# Side-chain edits at the interface of a minibinder and an LtfC/p132/Gp6 domain

The target was an LtfC/p132/Gp6 beta-sandwich domain-containing protein, possibly represented here by a single domain. Its site comprised an N-terminal helix, several strands and their adjoining loops.

Target sequence: MVEVTELGRELQRVTVILSAGSTWEVTLTPVTFPADTKVTLTMGDRTFPATVTADSVSWRLAPVDTDPIPAGAQVRVHCLFPDTPTPTPVAWLKGTVQRDD

Starting 87-residue minibinder: GRIIFKNSEKIAKKDAKLLKKIKKENGLSFEELEKLIQRASFMARNVVLILKYLLDESDDEDFSSSERKFLKKMYNNQKLKASKLQQ

All structures and changes in binding were computed from predicted interfaces, and none was measured. Target residues are labelled as such, and all others belong to the binder.

## Round 1: K81R/L85A

In helix 4, K81 hydrogen-bonded to target T32 and L85 lay against target T29. The variant was a better predicted binder and became the current lead. R81 kept its bond and reached target P30 and the V31 backbone, while A85 touched target T29 and P30. Arginine's branched donor group may suit this loop, although neither edit was isolated.

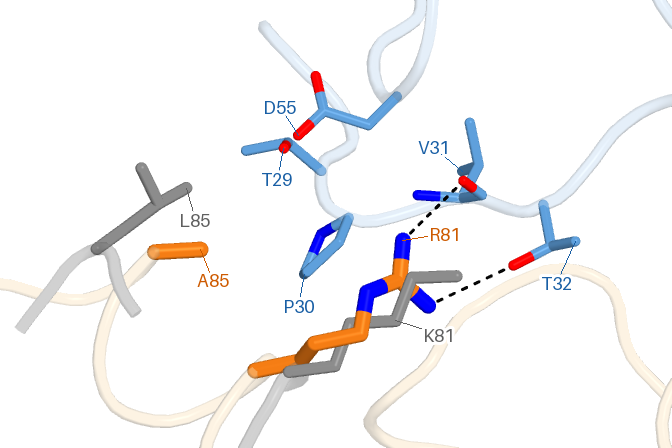
K81R/L85A beside target T29–T32, with old side chains gray, new ones orange and target residues blue. Throughout, dashed lines are the polar contacts of just the one model drawn; some don't hold up in repeat predictions, and the text doesn't count them.

## Round 2: M43F

Loop residue M43 rested on target W92. The edit was predicted to stabilize the complex and was kept. F43 contacted target L28, T29 and V31 as well as W92, suggesting that a broad, rigid ring filled this largely nonpolar patch more fully.

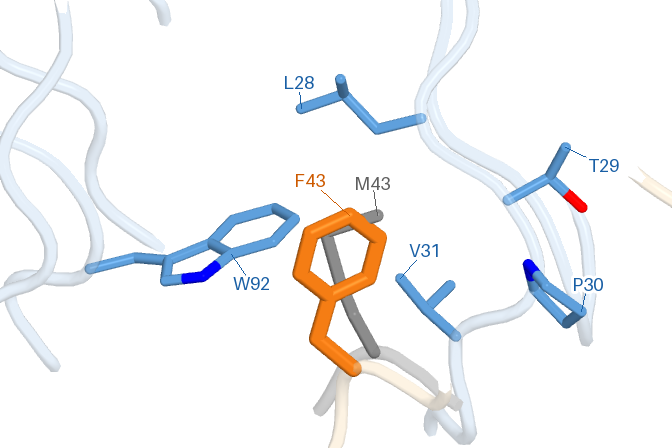
M43F among target L28, T29, V31 and W92.

## Round 3: K6E/Q86N

Loop residue K6 hydrogen-bonded to target Q12, R13 and T15, whereas Q86 in helix 4 had no lasting contact. Predicted binding was essentially unchanged, and the current lead stood. E6 lost the bond to target Q12 but touched target V14, and N86 stayed unengaged. Charge reversal was perhaps tolerated because the bond to target R13 ran between backbones.

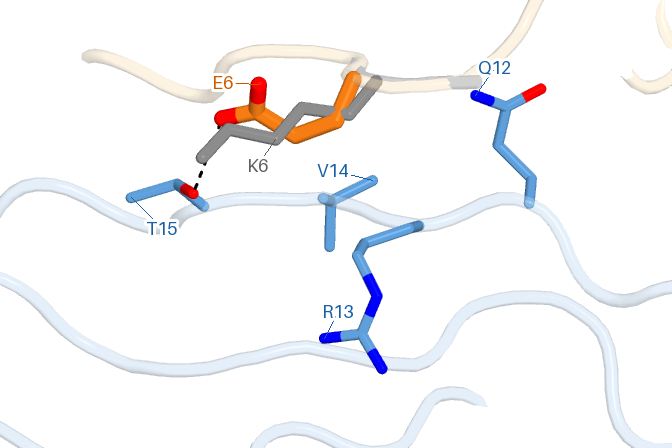
K6E alongside target Q12–T15.

## Round 4: L18K/F42I

L18 in helix 1 touched target E3, E6 and L7, and loop residue F42 sat among target F33, C79, F81 and W92. The variant was a much poorer predicted binder. K18 bonded to the target E6 backbone but left target E3, and I42 exchanged target C79 for V31. Removing a ring from an aromatic pocket, placing charge beside target L7, or both could have been responsible.

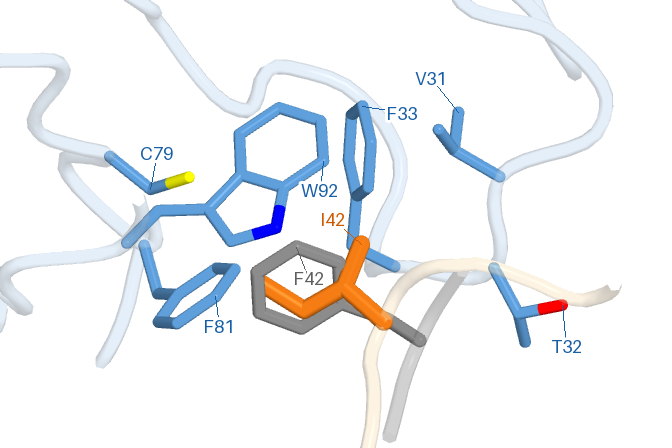
F42I among target V31, F33, C79, F81 and W92.

## Round 5: K14M

K14 in helix 1 formed a salt bridge with target E10. The edit was predicted to destabilize the complex. M14 still touched the glutamate but could not pair with its charge, and the bridge from binder K10 also disappeared. Electrostatic attraction therefore seemed to matter here.

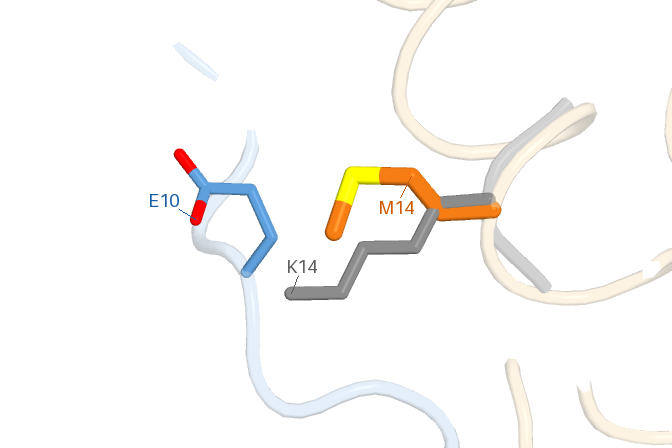
K14M next to target E10.

## Round 6: R81E

R81 lay on target P30 and hydrogen-bonded to target V31 and T32. Glutamate gave a poorer predicted binder. E81 only grazed target P30, and F42 lost contact with target C79. The shorter acidic side chain probably could not replace arginine as a donor.

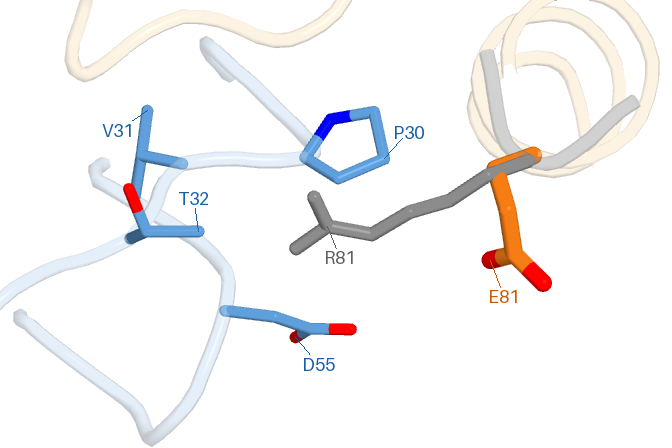
R81E near target P30, V31, T32 and D55.

## Round 7: I4V/I11Y

Strand residue I4 paired with the target T15 backbone and touched target I17, while I11 in helix 1 met target E10 and Q12. Together, the edits were predicted to destabilize the complex greatly. V4 lost target I17. Y11 kept its partners, but K6 and N7 lost hydrogen bonds around target L11 and Q12. Tyrosine's bulk may have disturbed that network, though its effect was not separated from valine's.

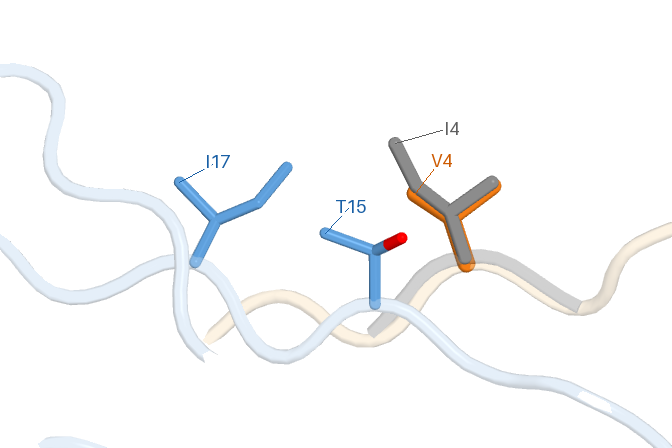
I4V opposite target T15 and I17.

## Round 8: F5I/S8D/I11L/R81E

Strand residue F5 contacted target Q12, V14, L28 and L93. In helix 1, S8 bonded to target Q12 and I11 lay against it, while R81 held target P30–T32. The variant was a far poorer predicted binder. It could not be placed reliably on the target, so no contacts were available to explain the loss.

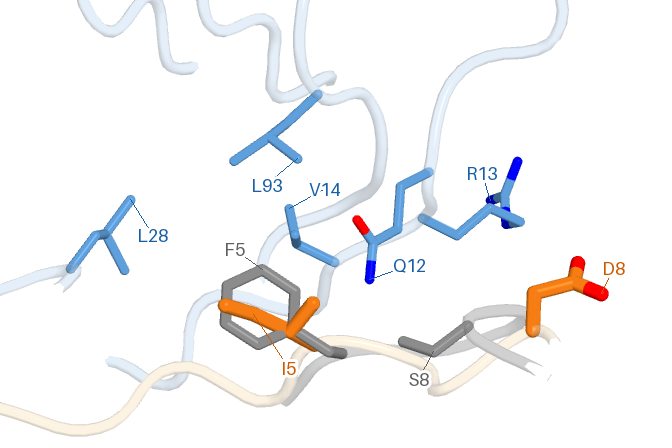
F5I/S8D with target Q12, R13, V14, L28 and L93.

## Round 9: R2I

Strand residue R2 leaned on target I17 and bonded through its backbone to target I17 and W24. The variant was a comparable predicted binder and was not adopted. I2 preserved all these interactions, which apparently did not require a charge.

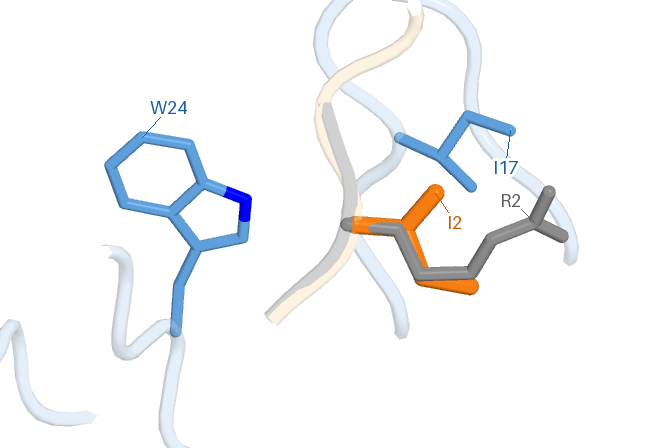
R2I beside target I17 and W24.

## Round 10: R2M/K6E/I22Y/F42W

R2 and K6 paired with target I17 and R13, respectively, I22 in helix 1 touched target E3 and V4, and F42 occupied the aromatic pocket. The combination was predicted to destabilize the complex. M2 and E6 maintained the pairing, Y22 traded target E3 for V2, and W42 traded target C79 for V90. Since positions 2 and 6 had tolerated edits, the larger rings were the likelier cause.

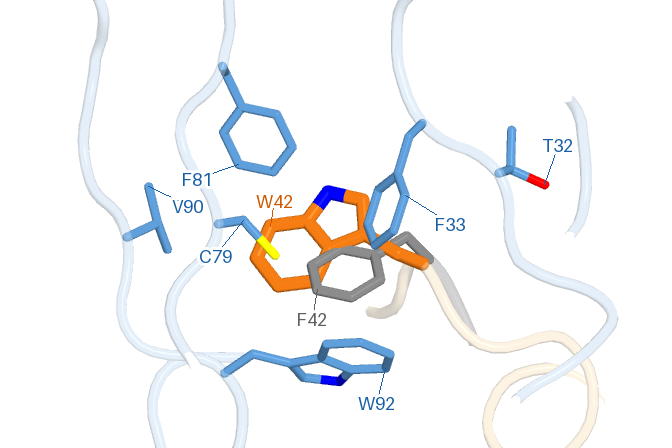
F42W among target F33, C79, F81, V90 and W92.

## Round 11: I4Y

I4 bonded to the target T15 backbone and rested on target I17. Predicted stability barely moved, leaving the current lead in place. Y4 retained both interactions, suggesting room for a larger side chain. A new salt bridge between R2 and target D100 brought no evident benefit.

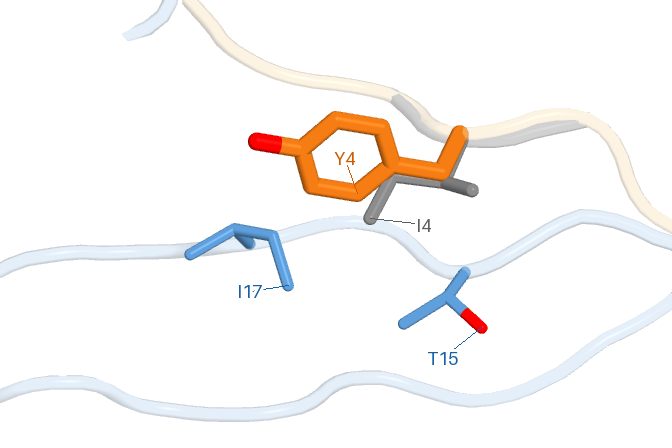
I4Y opposite target T15 and I17.

## Round 12: F42M

F42 contacted target F33, C79, F81 and W92 and shared a backbone hydrogen bond with target T32. Methionine made a poorer predicted binder. M42 kept the same partners, so contacts alone did not explain this. Phenylalanine's shape may fit especially well, consistent with the isoleucine and tryptophan variants.

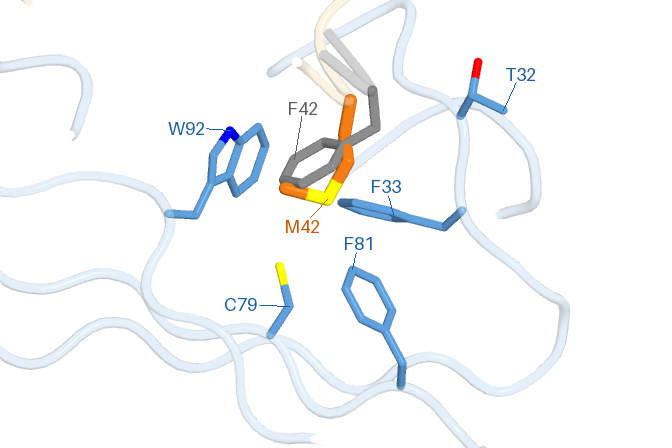
F42M with target T32, F33, C79, F81 and W92.

## Round 13: L18I/R45I/A82V/Q86N

L18 touched target E3, E6 and L7, and A82 in helix 4 brushed target P30. Neither R45 in helix 3 nor Q86 had a persistent target partner. The variant was a better predicted binder and became the current lead. I18, V82 and N86 behaved like their predecessors, and I45 just reached target T29. These nearly identical contacts left the gain unexplained.

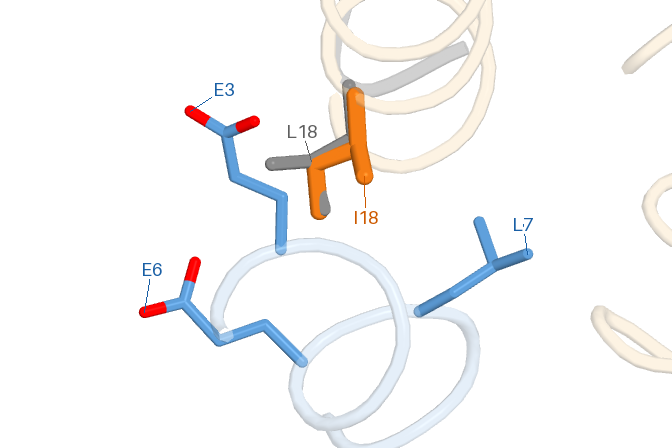
L18I against target E3, E6 and L7.

## Round 14: I3R/F5D/D15N/A44L

From the strand, I3 and F5 covered target V14, V16, V26, L28 and L93. D15 in helix 1 bonded to the target G8 backbone, and A44 in helix 3 to that of target P30. The edits were predicted to destabilize the complex severely. No dependable binding arrangement emerged. Putting charges against a hydrophobic surface was a plausible cause, although the other edits may have contributed.

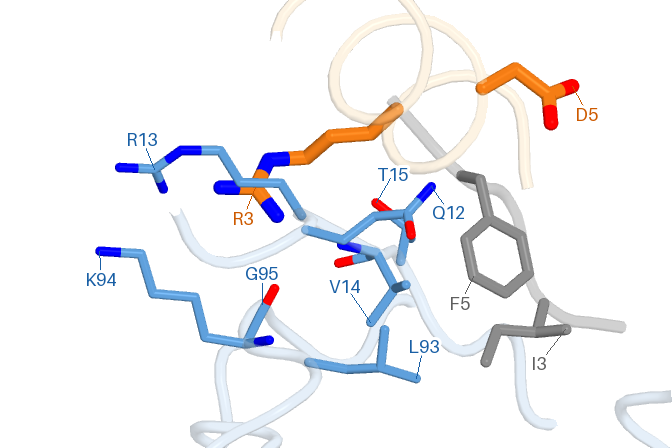
I3R/F5D laid onto the earlier design's pose, near target Q12–T15 and L93–G95.

## Round 15: F5I/R81E

F5 reached target Q12, V14, L28 and L93, and R81 engaged target P30–T32. The variant was a much poorer predicted binder. I5 retained only target Q12, and E81 scarcely met target P30. R81E alone had cost less on the previous lead, suggesting that the lost nonpolar packing at position 5 added to the penalty.

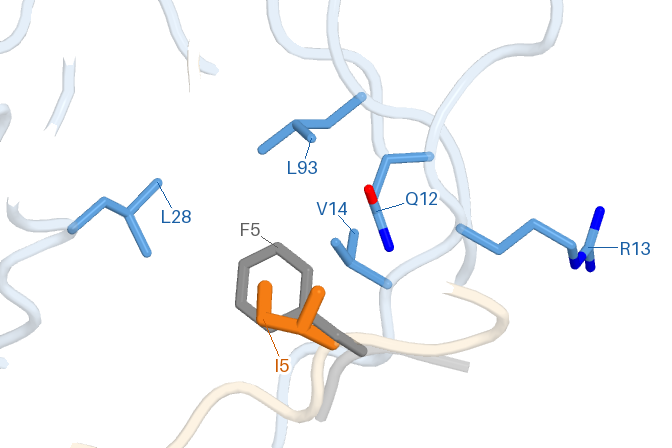
F5I with target Q12, V14, L28 and L93.

## Round 16: K6E/R81E

In the current lead, K6 touched target R13 and paired with its backbone, while R81 bonded to target V31 and T32. Predicted binding stayed about level, and the edits were not kept. E81 again lost its hydrogen bonds, but E6 added contact with target V14 and a bond to target T15, and N86 bonded to the target T29 backbone. These gains may have offset the loss.

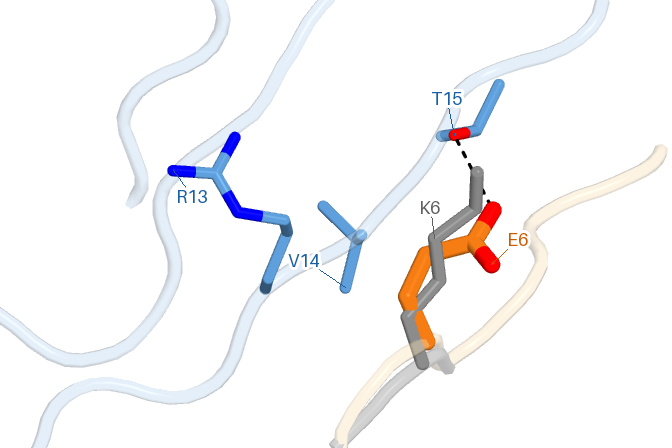
K6E alongside target R13, V14 and T15.

## The final design and what the predictions favored

The best design came from round 13 and carried L18I/M43F/R45I/K81R/A82V/L85A/Q86N. It was a far better predicted binder than the start, with a confidently modelled interface.

Final sequence: GRIIFKNSEKIAKKDAKILKKIKKENGLSFEELEKLIQRASFFAINVVLILKYLLDESDDEDFSSSERKFLKKMYNNQKLRVSKANQ

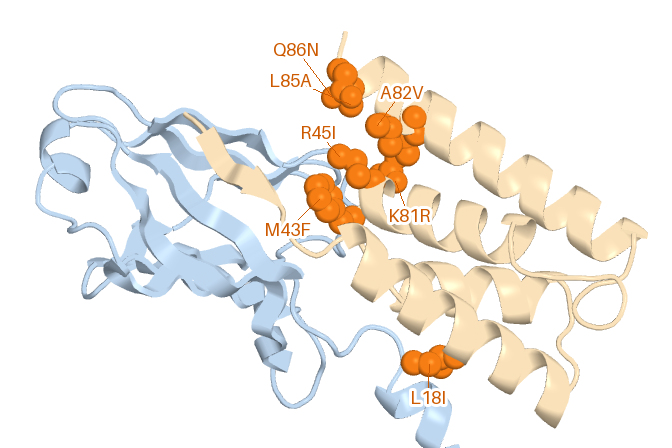
The final complex, with the target pale blue, the binder pale orange and side chains that differ from the start as orange spheres.

The predictions favored a binder strand paired with target R13–I17, presenting nonpolar I3 and F5, although position 3 was never edited alone. Phenylalanine was preferred at position 42, among target F33, F81 and W92, and at position 43, between target L28 and W92. Around this core, the favored design placed a positive K14 by target E10, aliphatic residues at 18 and 22 against the target helix, and polar N7, S8 and N46 near target Q12. Arginine at 81 supplied hydrogen bonds to target V31 and T32.

Position 2 tolerated isoleucine, position 4 tyrosine and position 6 glutamate, all without gain. The predictions argued against replacing F5 or F42, neutralizing K14, and, in most backgrounds, placing glutamate at 81. Charge at 3 or 18, valine at 4 and tyrosine at 11 or 22 also appeared unfavorable, but were examined only in combinations.